The starting design is a nanobody modelled against a largely helical, acidic face of a MafI family immunity protein. Every structure here is computed rather than measured, as is every judgment of whether a change strengthens, weakens or preserves binding.

Target sequence: MINQRIYDFGRKFSGRLENSVIDGALNYIDYGESALAFEILCDHLLEHDVVLDSKEYDEIMELISHLGLDPERPPFIHLADLRI

Starting binder: DVQLVESGGGLVQAGGSLRLSCAASGFTFSSYNMYWGRQAPGKGREWVSGIRRKRGRTAYAKSVKGRFTISRDNAKNTLYLQMNNLKPEDTALYYCARYDIERRIPDYWGQGTQVTVSS

Folding the sequences together gives this model.
């Protein structure tokens, strides 16, 4: 399910983002705000310059599509800069 | 006390240019992502352009991309919007806003400056 995918994806950043940052974003899923949770998570990837591998970037792009978000809007438009 | 004061609006003919300024005070300007929004008569607020604090990354709404340029001068605590090739549909109240990254919402914005583009 999309909510579990977002949750599992956010957990992958343990050790690259503070757990409190990840938890703060993912808590919005419990309130029915899954698109917001994902947007906040991606904003923090940018703020902390988290390096993304190609699999992580592809998952982000798939989640954007499933959530009906615009990949040309911030934060998503900038995430390609974080790839190796 | 956070303040954002916009200036540089006015009446301009289609195809013309304006440069908007937003003077910021009451906070550490360089620590925040900032954006411009606009509100046309009878319409909701529309995001126009944003600039991030880190690395100066910029983004634009599709309707203004290639015509508008956002910039910031952290030494002067000022946000700018250079608007070129203006169209009547750009007529709006333009406002700057400070962005709360945690909540993904603007937490402060100015009163705005009017831009009117005549055909």
């Amino acid at each position: 399910m999309i909510n579990q995918r977002i949750y599992d994806f956010g957990r992958k950043f343990s050790g690259r983002l503070e757990n409190s940052v990840i938890d703060g974003a993912l808590n919005y899923i419990d309130y029915g705000e899954s698109a917001l949770a994902f947007e906040i998570l991606c904003d923090h990837l940018l703020e902390h310059d988290v390096v993304l591998d190609s699999k992580e970037y592809d998952e982000i792009m798939e989640l954007i599509s499933h959530l009906g978000l615009d990949p040309e809007r911030p934060p998503f438009i900038h995430l390609a800069d974080l790839r190796i | 006390d956070v303040q954002l004061v916009e200036s540089g609006g006015g009446l301009v003919q289609a195809g013309g240019s304006l440069r908007l300024s937003c003077a910021a005070s009451g906070f550490t300007f360089s620590s925040y992502n900032m954006y411009w929004g606009r509100q046309a008569p009878g319409k909701g607020r529309e995001w126009v352009s944003g600039i991030r604090r880190k690395r100066g990354r910029t983004a634009y709404a599709k309707s203004v991309k290639g015509r508008f340029t956002i910039s910031r001068d952290n030494a002067k605590n000022t946000l700018y919007l250079q608007m070129n090739n203006l169209k009547p549909e750009d007529t709006a109240l333009y406002y700057c806003a400070r962005y709360d990254i945690e909540r993904r919402i603007p937490d402060y914005w100015g009163q705005g400056t009017q831009v009117t583009v005549s055909s």

Numbering is sequential along each chain and follows no antibody scheme. The binder's CDR2 loop presents Arg52, Arg53, Lys54, Arg55 and Arg57 to the target's Asp43, Glu47, Asp49 and Asp81. From CDR3, Ile101 rests against target Asp43 and Glu47, Glu102 hydrogen-bonds to target His44, and Arg104 pairs with target Glu39 and Asp43. Binder Asn33 hydrogen-bonds to target Glu47, while binder Trp47 and Ala59 meet target Pro74.

## Ile101 to Arg

Does the binder hold the target more tightly or more loosely with Ile101 to Arg?

Prediction: More loosely, so the starting design remains the incumbent, the best so far. Isoleucine lies against target Asp43 and Glu47, whereas the arginine variant cannot be placed reliably. Despite the neighbouring acids, this spot may value shape above charge.

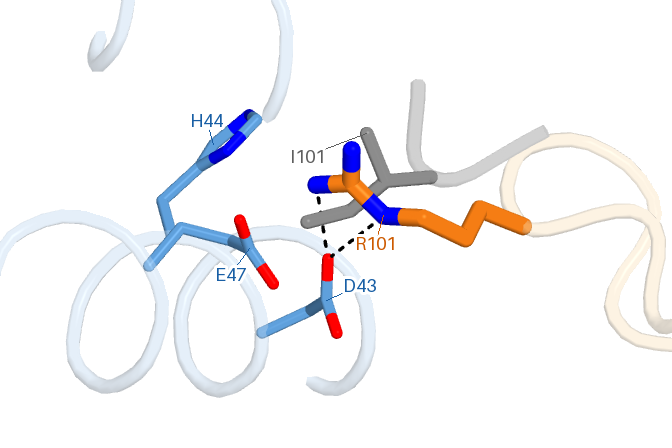
Binder Ile101 to Arg, with the old side chain gray, the new one orange, and target Asp43, His44 and Glu47 blue. Here and below, any dashes link polar atoms that lie close in one sampled model; the text goes by what most predictions agree on, which may be fewer bonds.

## Arg52 to Tyr

Would Arg52 to Tyr make this a better or a worse binder?

Prediction: Neither, and the incumbent stays. Arginine forms salt bridges with target Asp43 and Glu47 and touches Leu46. Tyrosine keeps Leu46 and adds target Pro74 and His78. The backbone of binder Thr58 gains a hydrogen bond to His78, while binder Glu102 loses its bond to target His44. The new contacts plausibly offset the lost ones.

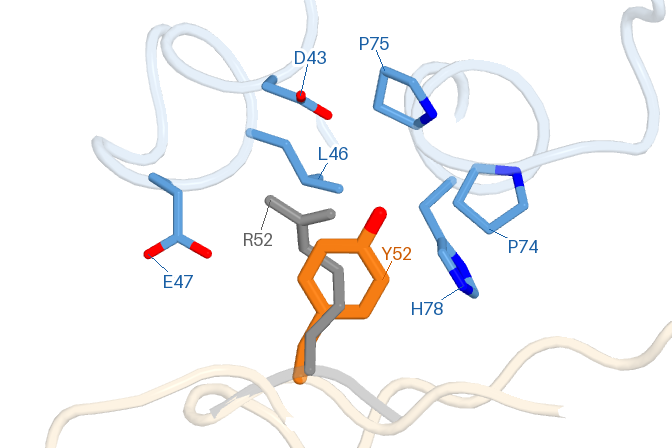
Binder Arg52 to Tyr among target Asp43, Leu46, Glu47, Pro74 and His78.

## Arg53 to Thr

True or false: Arg53 to Thr weakens the binder?

Prediction: False; binding barely shifts, and Arg53 stays. The salt bridge to target Glu47 gives way to a glancing contact. That bridge may be dispensable because other binder residues also engage Glu47.

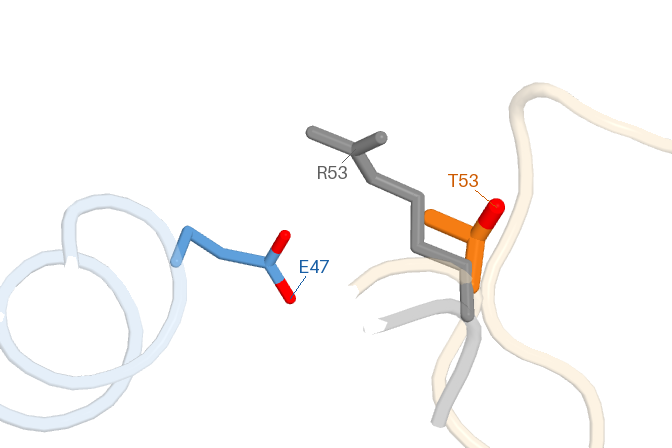
Binder Arg53 to Thr beside target Glu47.

## Asn33 to Arg

Is binding lower or higher after Asn33 to Arg in CDR1?

Prediction: Lower. Asparagine hydrogen-bonds to target Glu47, and the variant finds no convincing placement. Arginine could pair with glutamate in principle, but it may be too long for a gap that asparagine already spans.

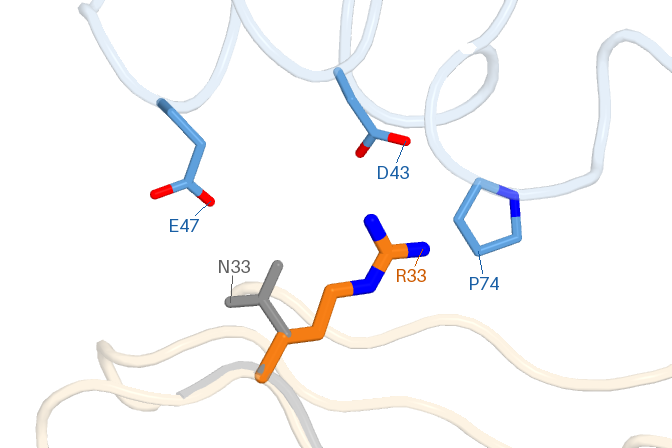
Binder Asn33 to Arg, laid onto the earlier design's pose, with target Asp43, Glu47 and Pro74.

## Arg57 to Ile

Can you say whether Arg57 to Ile tightens or loosens the binder's grip?

Prediction: It loosens it. Arg57 lies along target Leu46 and His78 while forming salt bridges with Asp49 and Asp81. With isoleucine, the arrangement of the complex is uncertain. A short, branched hydrocarbon probably lacks both the reach and the polar tip useful here.

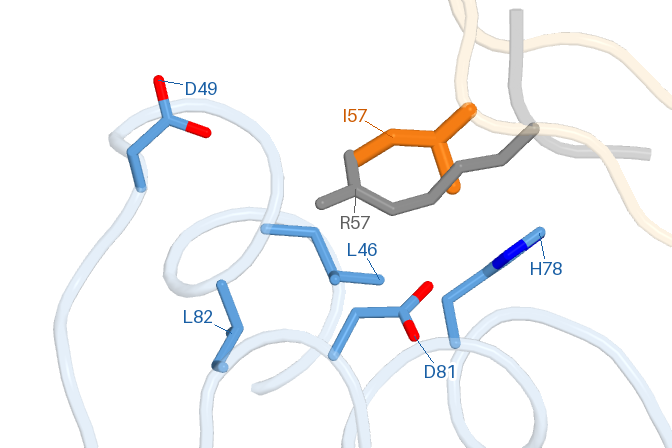
Binder Arg57 to Ile near target Leu46, Asp49, His78 and Asp81.

## Arg52 to Thr

Suppose the binder carries Arg52 to Thr: is it better or worse?

Prediction: About the same, so the substitution is not kept. Threonine gives up the contacts with target Asp43, Leu46 and Glu47, touching His78 as the binder shifts. Binder Tyr35 now meets target Pro74, Arg53 pairs with target Asp43, and Tyr99 hydrogen-bonds to target Glu39, while binder Asn33 and Lys54 lose their polar contacts. In this design, repositioning seems to compensate.

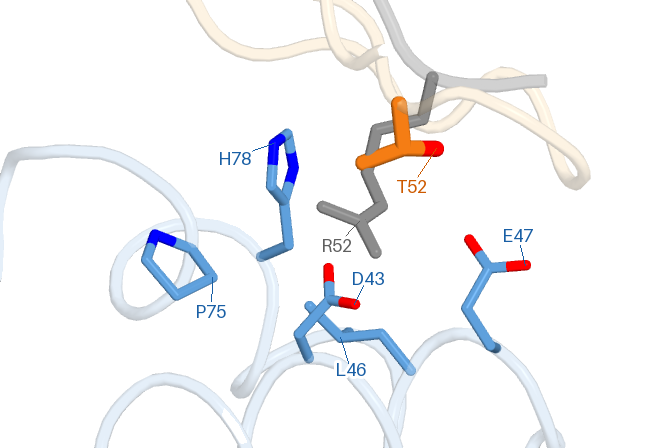
Binder Arg52 to Thr with target Asp43, Leu46, Glu47, Pro75 and His78.

## Ile101 to Phe

Is it true that Ile101 to Phe makes a weaker binder?

Prediction: True, it becomes weaker. Phenylalanine is hydrophobic too, yet no dependable arrangement replaces isoleucine's fit against target Asp43 and Glu47. The broad, rigid ring may not suit the available space.

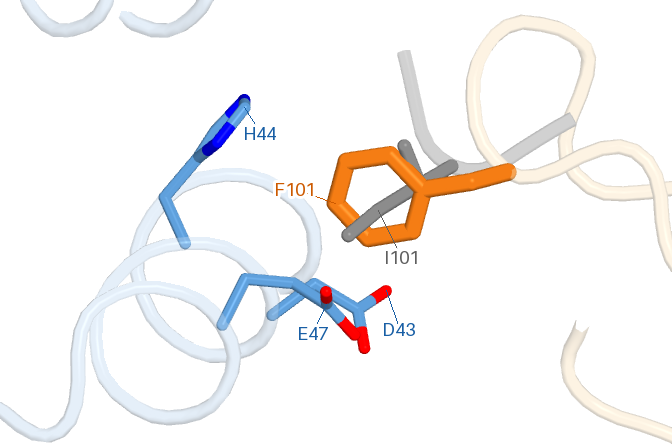
Binder Ile101 to Phe beside target Asp43, His44 and Glu47.

## Arg57 to Glu

Does the binder's affinity rise or fall with Arg57 to Glu?

Prediction: It falls. The substitution puts a negative charge where arginine pairs with target Asp49 and Asp81. Repulsion is a reasonable inference, although the variant's structure is too uncertain to show it.

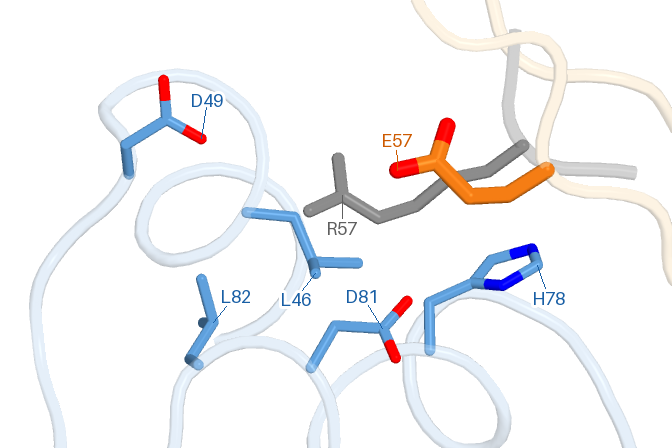
Binder Arg57 to Glu near target Leu46, Asp49, His78 and Asp81.

## Arg57 to Trp

With Arg57 to Trp, does the binder attach more tightly or more loosely than the incumbent?

Prediction: Neither; it binds about as well, and Arg57 stays. Tryptophan loses the salt bridges but still covers target Leu46 and His78, and it hydrogen-bonds to Asp81. Binder Arg55 gains a bond to the Asp81 backbone, while binder Arg104 lets go of target Leu36 and Pro74. A large side chain with a hydrogen-bond donor apparently serves here even without a charge.

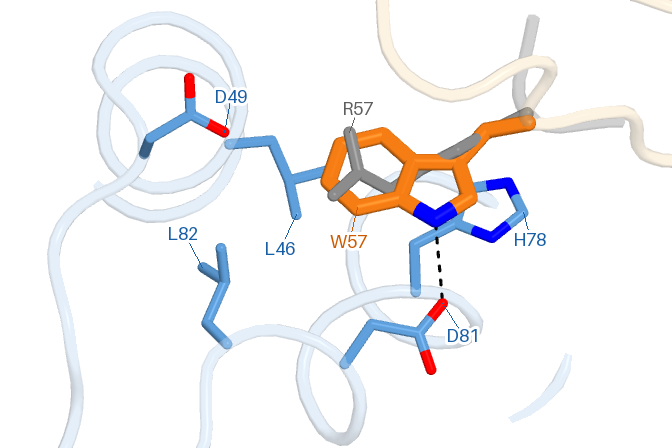
Binder Arg57 to Trp near target Leu46, Asp49, His78 and Asp81.

## Ala59 to Met

Would Ala59 to Met, in CDR2, leave this binder worse at holding the target, or better?

Prediction: Worse. Alanine's methyl group sits against target Pro74, and the methionine variant has no clear resting place. The surfaces may already be too close to admit a longer side chain.

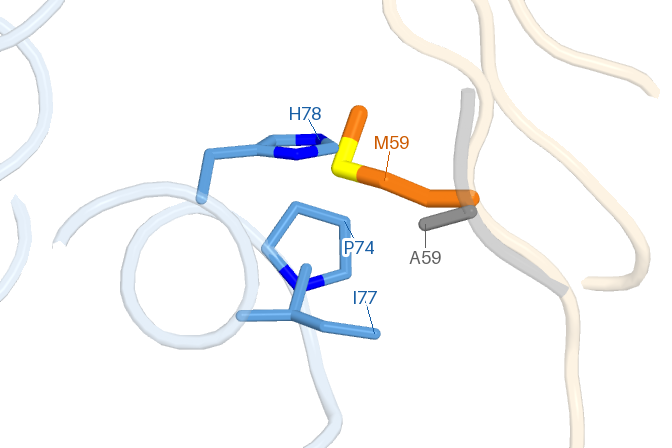
Binder Ala59 to Met, laid onto the earlier design's pose, with target Pro74, Ile77 and His78.

## Arg55 to Asp

True or false: the binder is weaker with Arg55 to Asp?

Prediction: True. Arg55 leans on target Asp49 and forms a salt bridge with it. The variant yields no trustworthy contacts, but aspartate presumably turns that attraction into repulsion.

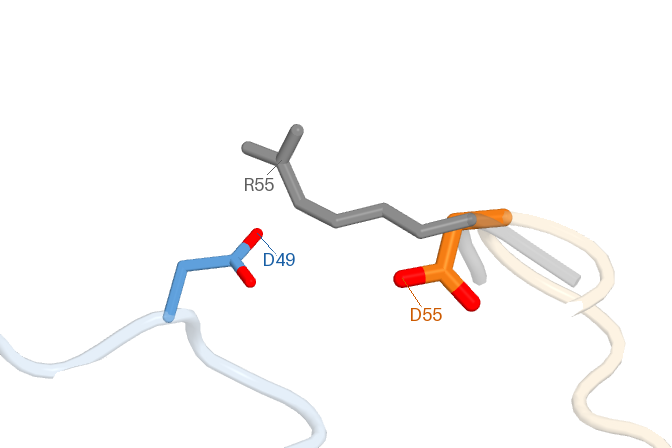
Binder Arg55 to Asp beside target Asp49.

## Ile101 to Lys

Is the binder's affinity lower or higher after Ile101 to Lys?

Prediction: Lower. As with arginine, the modelled complex becomes unreliable. A flexible, charged chain seems a poor replacement for isoleucine's compact packing against target Asp43 and Glu47.

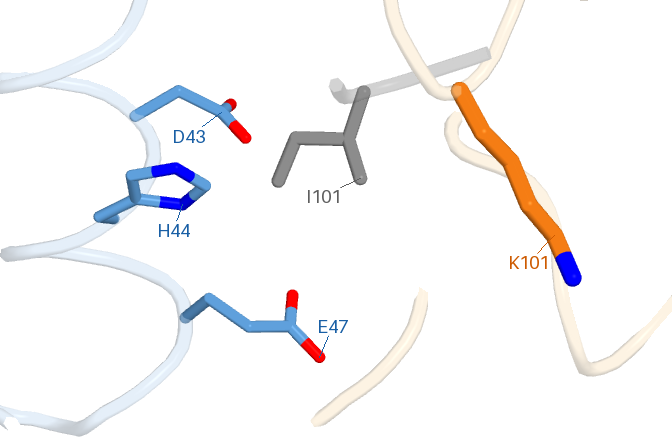
Binder Ile101 to Lys beside target Asp43, His44 and Glu47.

## Glu102 to Asp

Would you expect a tighter or a looser binder from Glu102 to Asp?

Prediction: Tighter, and this variant becomes the incumbent. Aspartate keeps the charge and the hydrogen bond to target His44, and a backbone hydrogen bond to target Tyr28 appears. Shortening the side chain by a methylene may let CDR3 settle closer.

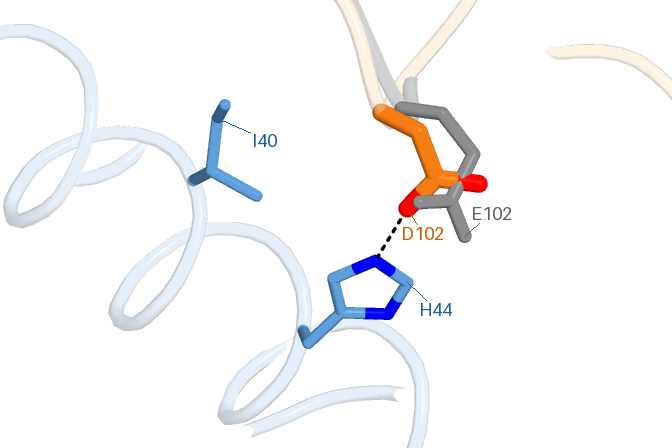
Binder Glu102 to Asp with target Ile40 and His44.

## Ile105 to Gly

With Asp102 in place, would Ile105 to Gly give a worse binder or a better one?

Prediction: Far better, and the new incumbent carries both substitutions. Neither residue at this CDR3 position touches the target consistently, and binder Arg52 even loses its hydrogen bond to the backbone of target Asp43. The contacts do not explain the gain. Glycine may allow a more favorable loop shape, but that is conjecture.

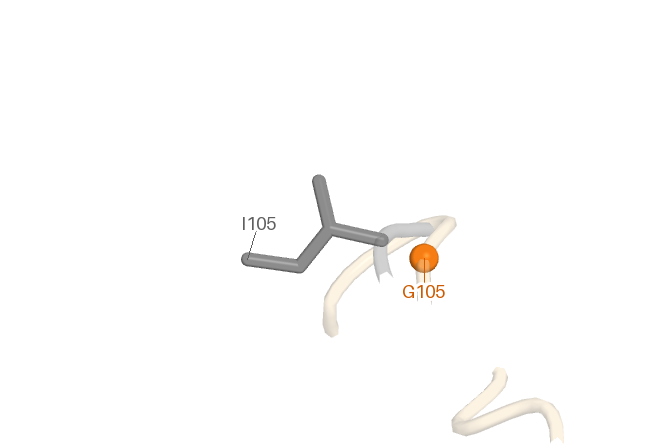
Binder Ile105 to Gly, with no target residue close enough to be drawn.

## Arg52 to Thr, alongside Asp102 and Gly105

True or false: Arg52 to Thr weakens this incumbent?

Prediction: True, and by a wide margin, so Arg52 stays. Without arginine's salt bridges to target Asp43 and Glu47 and its contact with Leu46, the binder has no well-defined position. The same substitution is neutral in the starting design, so perhaps the altered CDR3 no longer permits a compensating shift. Tolerance in one design need not transfer to another.

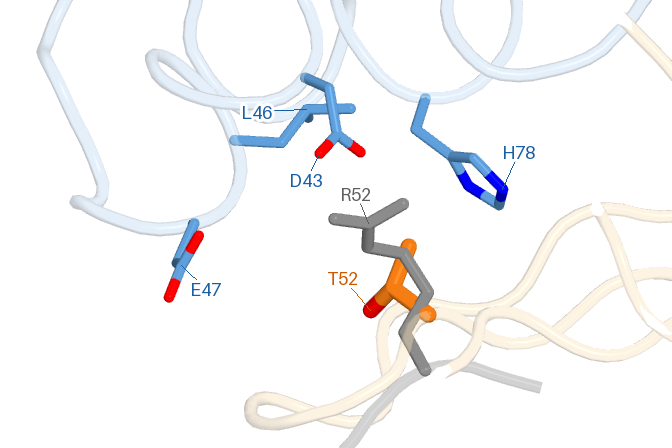
Binder Arg52 to Thr with target Asp43, Leu46, Glu47 and His78.

## Ile101 to Val

Does Ile101 to Val leave the binder's affinity lower or higher?

Prediction: Much lower. In the incumbent, isoleucine contacts target Asp43, His44 and Glu47. Valine touches the same residues, so the contacts alone cannot account for the drop. Being a carbon smaller, it may fill the space less snugly.

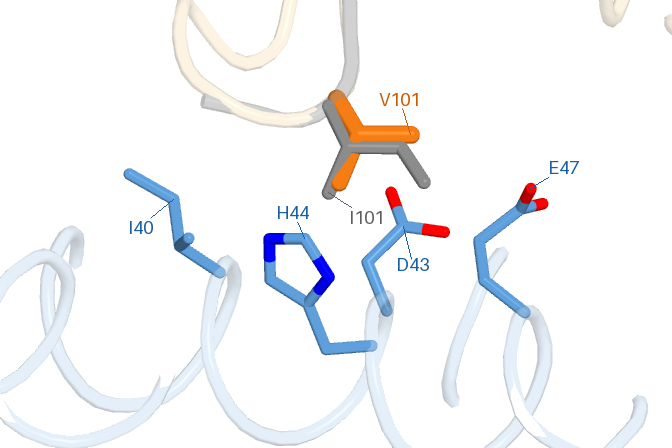
Binder Ile101 to Val among target Ile40, Asp43, His44 and Glu47.

## Tyr99 to Ala

Is binding tighter or looser with Tyr99 to Ala in CDR3?

Prediction: Far looser. The incumbent's tyrosine presses against target Asp43 and hydrogen-bonds to it, whereas alanine makes no lasting contact. Binder Asn33 also loses its bond to target Glu47, and binder Arg104 its packing against target Glu39, though binder Lys54 gains packing against Glu47. The ring probably supports its neighbours as well as engaging the target.

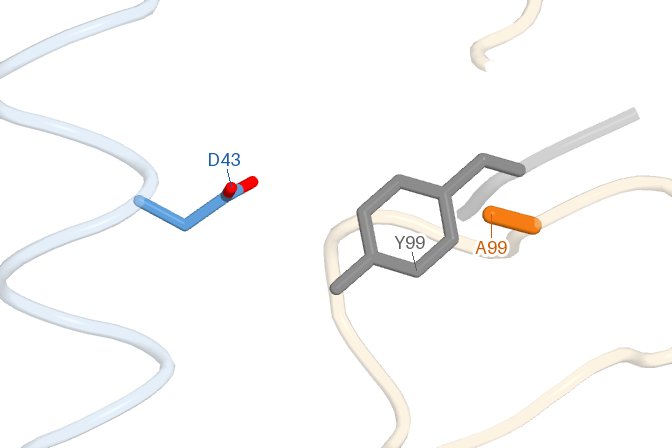
Binder Tyr99 to Ala beside target Asp43.

## What does this target want?

The best design overall combines Glu102 to Asp with Ile105 to Gly. It is predicted to bind far better than the start, with moderate confidence in the modelled interface.

Final binder: DVQLVESGGGLVQAGGSLRLSCAASGFTFSSYNMYWGRQAPGKGREWVSGIRRKRGRTAYAKSVKGRFTISRDNAKNTLYLQMNNLKPEDTALYYCARYDIDRRGPDYWGQGTQVTVSS

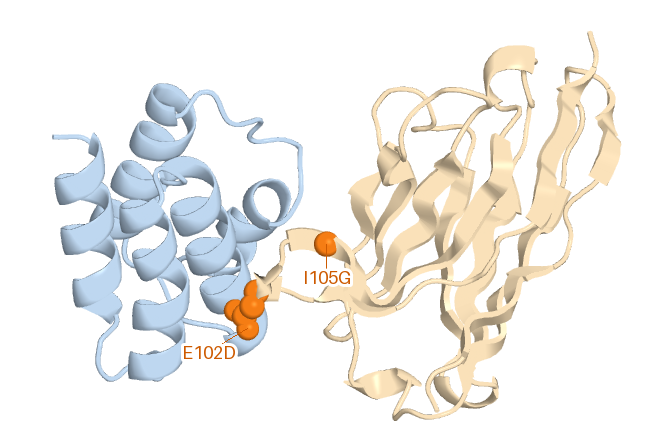
The whole final complex, with the target pale blue, the binder pale orange, and side chains that differ from the start as orange spheres.

The predictions favor a positive CDR2 facing the target's acids, with Arg52 at target Asp43 and Glu47, and Arg55 at target Asp49. Binder position 57 suits arginine or tryptophan, which both cover target Leu46 and His78 and offer a polar group to Asp81. Binder Arg53 appears less important, at least in the starting design.

In CDR3, they favor tyrosine at 99 against target Asp43, isoleucine at 101 for close packing, the shorter acid at 102 near target Tyr28 and His44, and glycine at 105. Binder Arg104 and framework Trp47 also contact the target, though no variant tests them.

The computed results argue against acids at binder positions 55 and 57, isoleucine at 57, and long replacements for Asn33 or Ala59. They also discourage trimming Tyr99 or Arg52 in the final design, or making Ile101 larger, smaller or positively charged. Even on this acidic surface, positive charge seems useful only where the side chain fits.